# A minibinder at the helix and strand of an acyl-CoA thioesterase

A tyrosine, with its broad aromatic ring and polar hydroxyl, marks one helix of the target, a YbgC/FadM family acyl-CoA thioesterase from Sphingomonadaceae. That helix and a nearby strand formed the site considered here. All structures and binding outcomes were computed, and none came from an experiment.

Target sequence: MTDLSKPYRGGLVGKTHQFALTVYFEDTDTAQIVYYANYLKFMDRARTDMLQCVGIDHAAVHIEGGGAYAVAEVNIRYLRSAHVGDDLLVLTELREVRAASIRVHQRVMRGAEKLAEAEVTAAFLTPQGRPQRQPRDWMDTFNSLVVQEG

Starting binder, 66 residues: MEVYVTIRGDFKDFDYDLVLKALNEALKHYEAGDIEGMEELVARFNEENTNDKDKPPEFLSLSIPQ

A model of the two together, with the target as the first chain:
Amino acid sequence: MTDLSKPYRGGLVGKTHQFALTVYFEDTDTAQIVYYANYLKFMDRARTDMLQCVGIDHAAVHIEGGGAYAVAEVNIRYLRSAHVGDDLLVLTELREVRAASIRVHQRVMRGAEKLAEAEVTAAFLTPQGRPQRQPRDWMDTFNSLVVQEG
Amino acid sequence: MEVYVTIRGDFKDFDYDLVLKALNEALKHYEAGDIEGMEELVARFNEENTNDKDKPPEFLSLSIPQ
Repeated sequence: MTDLSKPYRGGLVGKTHQFALTVYFEDTDTAQIVYYANYLKFMDRARTDMLQCVGIDHAAVHIEGGGAYAVAEVNIRYLRSAHVGDDLLVLTELREVRAASIRVHQRVMRGAEKLAEAEVTAAFLTPQGRPQRQPRDWMDTFNSLVVQEG
Repeated sequence: MEVYVTIRGDFKDFDYDLVLKALNEALKHYEAGDIEGMEELVARFNEENTNDKDKPPEFLSLSIPQ
């Protein structure tokens, strides 16, 4: 039985994190087409959910003064439009783990159709905005999830 | 036709929502076939958000693969 009092959480299927969402009117322009910028917001939510799925409470770390991830670079291809009422699946795979950053590959899918594809680099920053080393247990978890391209 | 978008930011002062608004407007020009309008908007955004301090400016870059 689904517990409707709990918010939706995505999950890992193998090494690929999956995060489902439905496009609502607030996500779309007057022609009911998703704003291009909102693909990046969908991807951002998916990355936060992935952290939670592996036991990293990013919000709690930030609130306690331990730092935060910030996007340092995004390279995205926009392939097809999404419309109000579409059910989308955001796929996230870790590609690279460095001392103070991670790079992930993300796709926004509608069924088998790829709507957008991106590489995102997120840096782990001190509260003062400087790069800092990721905790070792986080890096161990991330390294266990890295997917080689190919 | 694909459009490649690169977004870079200064880690501390990166205004993601502002960049996302500019991206959305630029790509609307692209969809309408108004490449000059797209390029002018991106150039204006980058110029308005460039500063003379030592930190890198926030950038939006769009390219069309061959």

The starting design had no reliable modelled position on the target. Every mutation was made in the binder, and each mutant was compared with the incumbent, the best design up to that point. A mutant that improved on it became the new incumbent, with all its mutations; any other was discarded.

## The binder's first strand, loop and helix

The first mutant combined glutamate 2 to alanine, isoleucine 7 to alanine and leucine 27 to glycine, and was predicted to be deleterious. These mutations shortened side chains in the opening loop, first strand and first helix. Neither design docked convincingly, so contacts could not explain the difference.

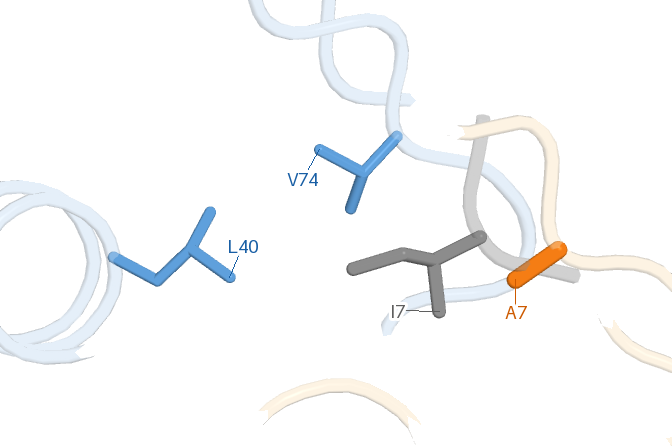
Isoleucine 7 to alanine near target Leu40 and Val74, with the old side chain gray, the new one orange and target residues blue. In every panel, a dashed line is a polar contact in that particular model; a bond that most other predictions lack is treated as absent in the text.

Phenylalanine 11 to leucine with leucine 20 to tyrosine was predicted to be beneficial, and both were kept. A defined interface appeared. Binder Tyr20, on the first helix, lay against Ala37, Leu40 and Lys41 of the target helix, while Leu11, in the loop after the first strand, grazed target Ala70. An aromatic ring can cover both small hydrophobic groups and the carbon stem of a lysine, although this pair did not separate the contributions.

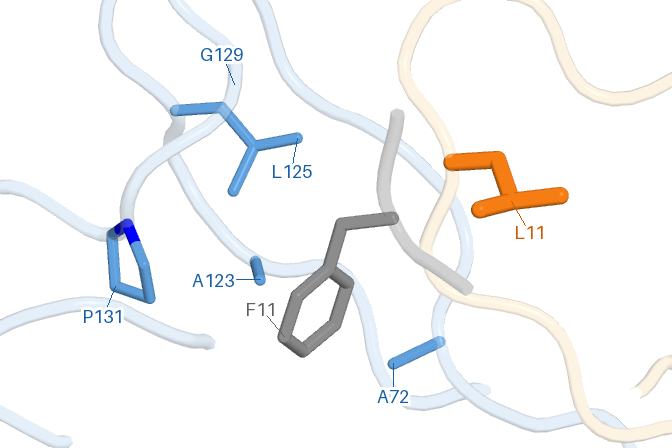
Phenylalanine 11 to leucine, with target Ala72, Ala123, Leu125, Gly129 and Pro131.

With valine 3 to methionine, tyrosine 4 to phenylalanine and lysine 12 to isoleucine, predicted affinity fell. Binder Val3 had lightly touched target Ile76, Arg77 and Tyr78, Tyr4 had rested on target Arg77, and Lys12 had no lasting partner. The mutant could not be placed reliably. Losing a β-branched residue, which suits a strand, may have contributed.

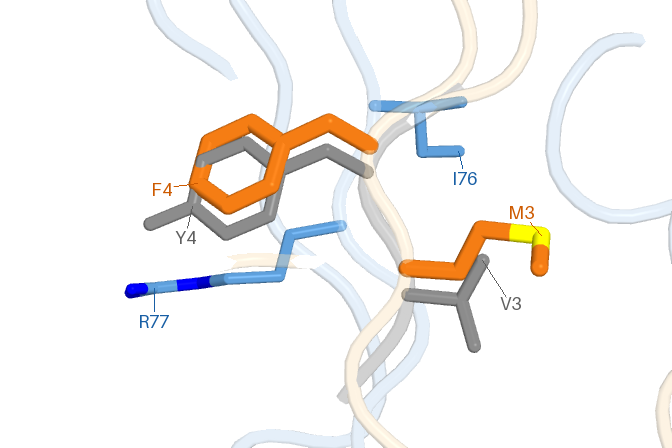
Valine 3 to methionine and tyrosine 4 to phenylalanine beside target Ile76 and Arg77.

Aspartate 10 to lysine, leucine 27 to methionine and glutamate 31 to aspartate were together predicted to boost binding, and all were carried forward. Binder position 10 gave up faint contacts with target Val71 and Leu125. On the binder helix, Met27 kept leucine's contact with target Tyr36 but not with Tyr78, and Asp31 preserved glutamate's hydrogen bond and packing with Tyr36.

The gains lay elsewhere. Binder Val3 formed a backbone hydrogen bond with target Tyr78, and binder Tyr16 and Leu23 settled on target Val71 and Tyr36 respectively, though binder Met1 left Tyr36. The whole binder may have seated itself better.

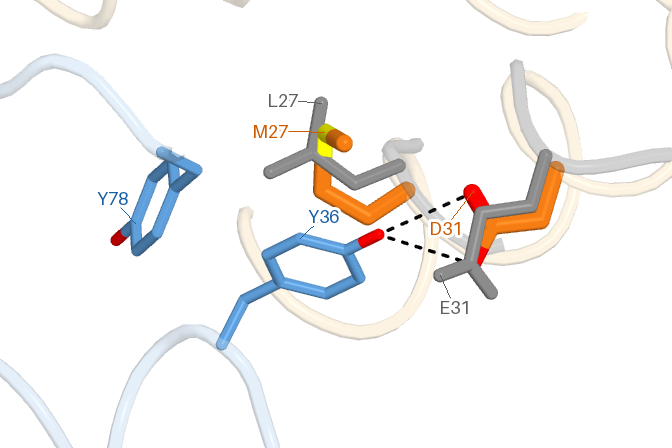
Leucine 27 to methionine and glutamate 31 to aspartate, with target Tyr36 and Tyr78.

## The paired strands and the helix beside them

Valine 5 to leucine, threonine 6 to histidine and methionine 27 to tryptophan were predicted to be severely damaging in combination. Binder Val5 had paired its backbone with target Ile76 and packed against Ile76 and Tyr78. Binder Thr6 had touched target Glu73 and hydrogen-bonded to Asn75. No dependable binding position remained. Both replacements on the strand removed β-branching, and tryptophan may have crowded target Tyr36.

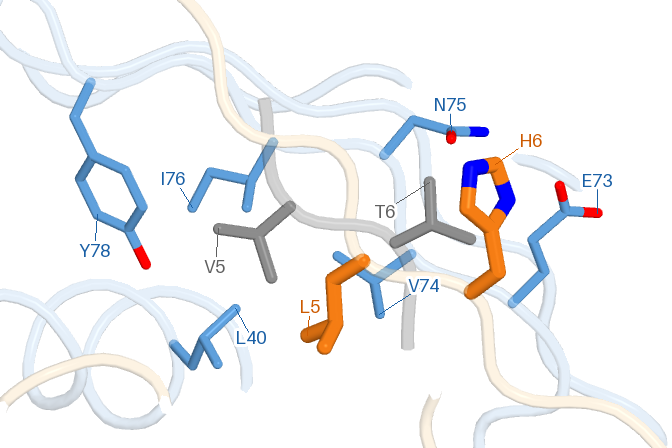
Valine 5 to leucine and threonine 6 to histidine, with target Leu40, Glu73, Val74, Asn75, Ile76 and Tyr78.

The next mutant carried leucine 11 to tyrosine, tyrosine 20 to tryptophan and methionine 27 to tryptophan, and its predicted affinity fell steeply. Binder Leu11 had nestled among target Ala72, Ala123 and Leu125, while Tyr20 and Met27 had met the target helix. With all three enlarged, the model found no convincing fit. Excess bulk was a plausible cause, though it could not be traced to one position.

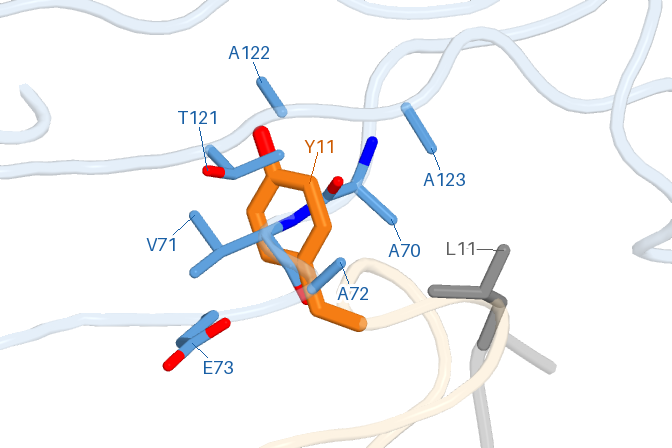
Leucine 11 to tyrosine, overlaid on the earlier design's pose, with target Ala70 through Glu73 and Thr121 through Ala123.

Tyrosine 4 to isoleucine, valine 5 to glutamate and methionine 27 to proline were predicted to be very harmful. The binder's contacts with target Arg77, Ile76, Tyr78 and Tyr36 gave way to an uncertain placement. Glutamate put a charge where valine had met hydrophobic side chains, and proline cannot donate the backbone hydrogen bond that a helix needs. Either could have mattered.

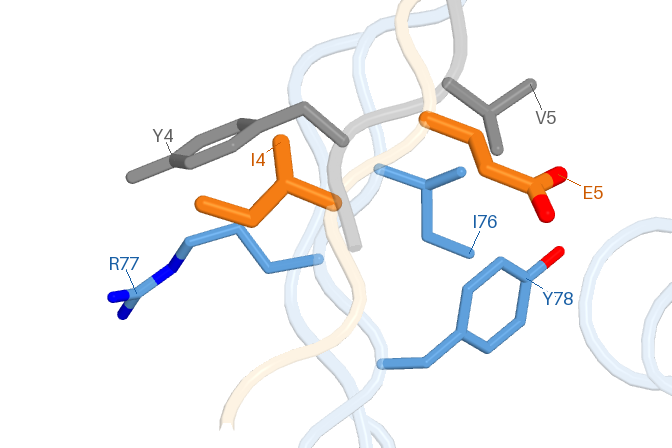
Valine 5 to glutamate and tyrosine 4 to isoleucine, overlaid on the earlier design's pose, with target Ile76, Arg77 and Tyr78.

A mutant with tyrosine 4 to histidine, arginine 8 to lysine and leucine 23 to glutamate was predicted to diminish binding greatly. Binder Tyr4 and Arg8 had lain against target Arg77 and Glu73 respectively, and binder Leu23 against target Tyr36 and Ala37. The mutant had no well-defined position. Burying a carboxylate between the helices would be costly, which made Glu23 a suspect.

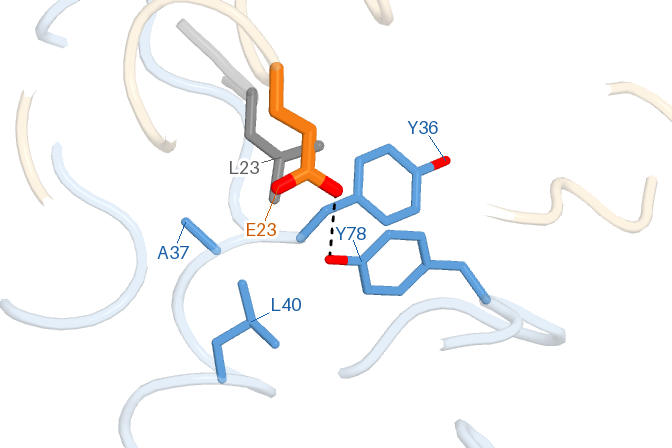
Leucine 23 to glutamate, with target Tyr36, Ala37, Leu40 and Tyr78.

## The binder's loops and the ends of its helices

Phenylalanine 14 to glutamate, glutamate 47 to alanine and asparagine 51 to alanine were predicted to be advantageous, and joined the incumbent. Binder Phe14, early in the first helix, had only brushed target Val71, and none of the new side chains held a steady contact. Elsewhere, binder Leu11 left target Leu125 to pack on Val71 and form a backbone hydrogen bond with it, and binder Asn24 reached target Ala37. Any benefit was presumably indirect.

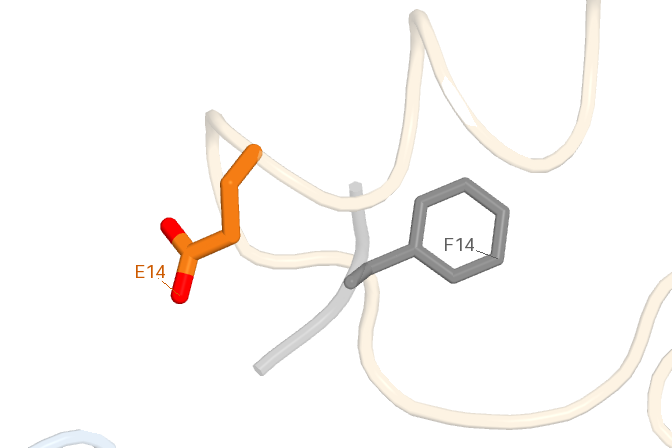
Phenylalanine 14 to glutamate, with the old binder overlaid on the new pose and no target residue near enough to draw.

Predicted affinity rose with valine 3 to isoleucine and lysine 10 to valine, and both were retained. Binder Ile3 kept the backbone bond to target Tyr78 and added packing against it. Binder Lys10 had by then come to rest on target Leu125; Val10 touched Ala72 as well. Binder Arg8 lost contact with target Glu73. Each mutation brought a branched hydrophobic group to a nonpolar partner, a likely source of the gain.

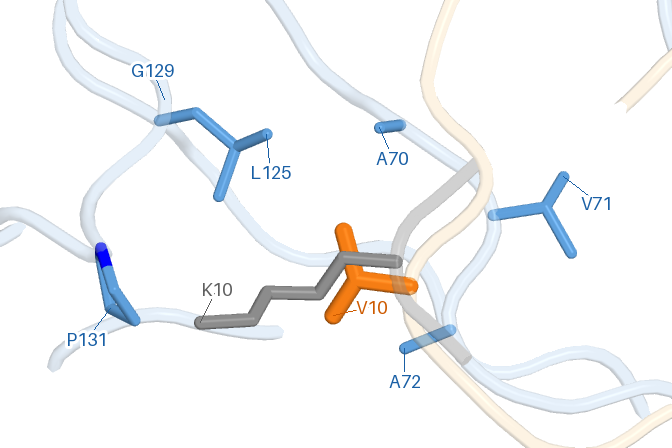
Lysine 10 to valine, with target Ala70, Val71, Ala72, Leu125, Gly129 and Pro131.

Aspartate 31 to methionine, made alone, was predicted to be helpful and was kept. Binder Met31 still packed on target Tyr36 but gave up aspartate's hydrogen bond. Binder Met1 gained contacts with target Tyr36, Tyr78 and Leu79, while binder Leu23 slipped off Tyr36. A flexible hydrophobic neighbour apparently suited this tyrosine better than a charged partner did, perhaps by helping the binder's N-terminus settle nearby.

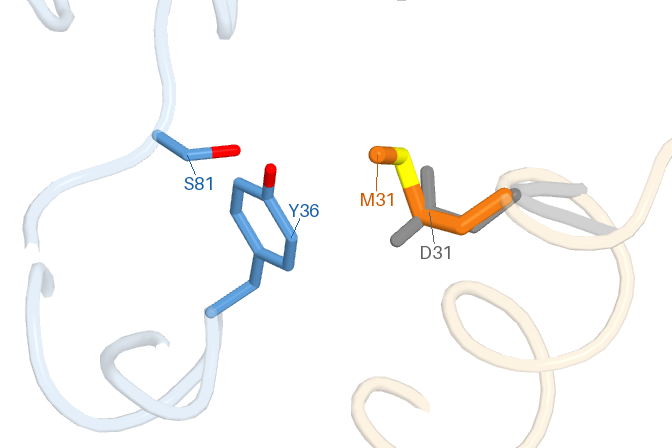
Aspartate 31 to methionine beside target Tyr36 and Ser81.

## The hydrophobic contacts and their surroundings

Leucine 11 to lysine with leucine 23 to glutamine was predicted to be strongly deleterious. Binder Leu11 had supplied packing and a backbone bond at target Val71, and Leu23 had covered target Ala37. The mutant no longer docked with any certainty. Polar groups were probably poor substitutes at these greasy contacts, though the two effects could not be separated.

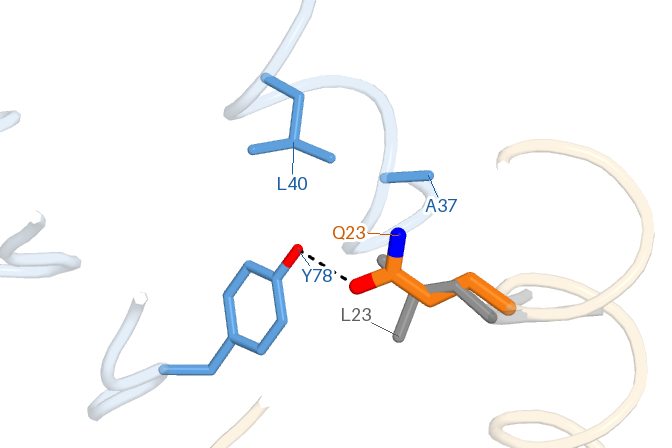
Leucine 23 to glutamine, with target Ala37, Leu40 and Tyr78.

Predicted affinity fell sharply with valine 10 to lysine, methionine 31 to aspartate and proline 65 to arginine. Binder Lys10 lost valine's hold on target Ala72 and merely skimmed Val71, Gly129 and Pro131, and position 65 stayed clear of the target. Binder Asp31 regained its hydrogen bond to target Tyr36, but Met1 lost target Tyr36, Tyr78 and Leu79. A new salt bridge from binder Arg8 to target Glu73 and renewed packing by binder Leu23 evidently did not compensate.

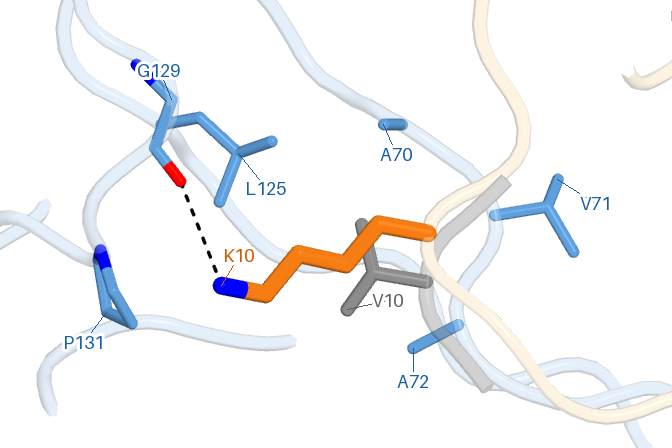
Valine 10 to lysine, with target Ala70, Val71, Ala72, Leu125, Gly129 and Pro131.

Tyrosine 20 to leucine, on its own, was predicted to be highly damaging. Binder Tyr20 had spanned target Ala37, Leu40 and Lys41, whereas leucine reached only Ala37. The loop suffered too: binder Val10 left target Ala72, and Leu11 lost its packing and backbone bond at target Val71. This single change suggested that the ring both covered the target helix and held the neighbouring loop in position.

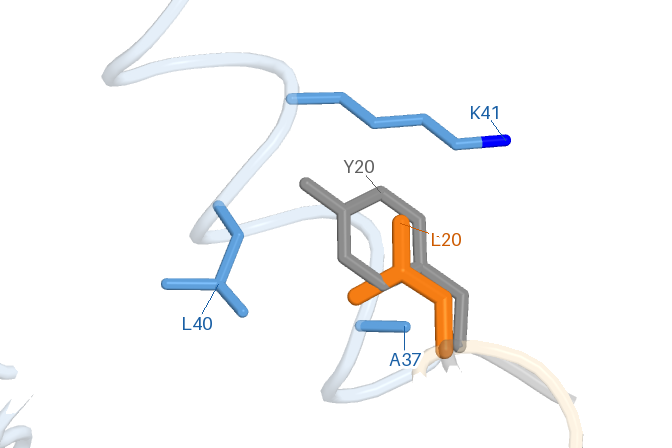
Tyrosine 20 to leucine against target Ala37, Leu40 and Lys41.

Aspartate 54 to serine with glutamine 66 to asparagine was predicted to diminish binding substantially. Neither loop position had a steady target contact before or after. Binder Met1 lost target Tyr78, Leu79 and Arg80, while binder Ile7 gained packing on target Val74. The contacts offered no direct explanation for so large an effect.

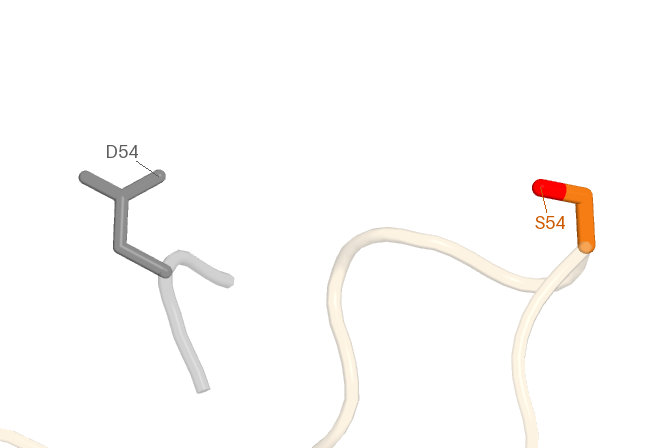
Aspartate 54 to serine, with the old binder overlaid on the new pose and no target residue within drawing range.

Isoleucine 7 to valine, tyrosine 16 to proline and tyrosine 20 to leucine were predicted to be very harmful together. Binder Val7 preserved the backbone bond to target Val74. Binder Tyr16 had packed on target Val71 and hydrogen-bonded to its backbone, and proline did neither. Binder Leu20 touched target Ala37 and Lys41 but missed Leu40, and Met1 again lost contacts, while the Arg8 salt bridge to target Glu73 returned. Since Leu20 was already costly alone, proline's share remained uncertain.

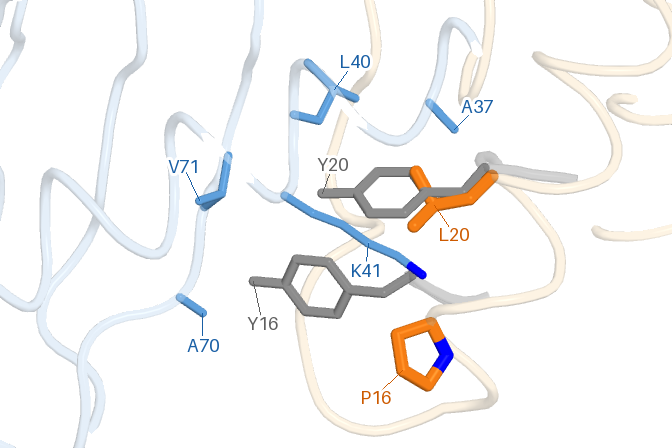
Tyrosine 20 to leucine and tyrosine 16 to proline, with target Ala37, Leu40, Lys41, Ala70 and Val71.

Methionine 31 to aspartate with serine 61 to glutamate brought a large fall in predicted affinity. Position 61, on the binder's second strand, made no steady target contact in either form. Binder Asp31 restored the hydrogen bond to target Tyr36, and Arg8 and Leu23 regained some packing, but Met1 withdrew from target Tyr36, Tyr78 and Leu79. This mirrored the earlier single mutation at position 31, although Glu61 may have contributed.

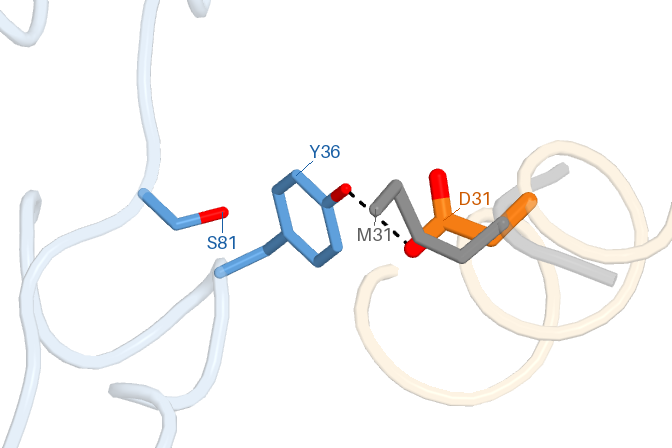
Methionine 31 to aspartate beside target Tyr36 and Ser81.

## The whole interface

The best design was the incumbent established by aspartate 31 to methionine. It was predicted to bind far better than the start, with a confidently modelled interface.

Final binder: MEIYVTIRGVLKDEDYDLVYKALNEAMKHYMAGDIEGMEELVARFNAENTADKDKPPEFLSLSIPQ

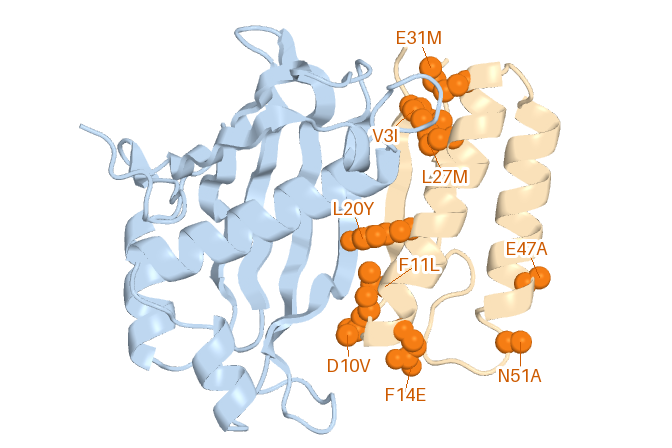
The final complex, with the target pale blue, the binder pale orange and side chains that differ from the start as orange spheres.

The predictions favored a binder that paired with the target strand, through backbone hydrogen bonds from binder Ile3, Val5, Ile7, Gly9 and Leu11 to target Tyr78, Ile76, Val74, Ala72 and Val71 respectively. Branched hydrophobic side chains suited binder positions 3, 5, 10 and 11. Binder Thr6 hydrogen-bonded to target Asn75, Glu2 and Tyr4 met target Arg77 with a salt bridge and packing, and Tyr16 engaged target Val71.

Against the target helix, the predictions favored tyrosine at binder position 20, across target Ala37, Leu40 and Lys41, and methionine at 31, beside target Tyr36. These two had the firmest support, from single mutations. Binder Met1 and Met27 also packed on target Tyr36, Leu23 covered target Ala37, and Asn24 hydrogen-bonded to the backbone of both.

The predictions argued against leucine at binder position 20 and aspartate at 31. Less certainly, because the mutations came in groups, they disfavored charged or polar side chains at 5, 10, 11 and 23, larger rings at 11, 20 and 27, and proline in the first helix.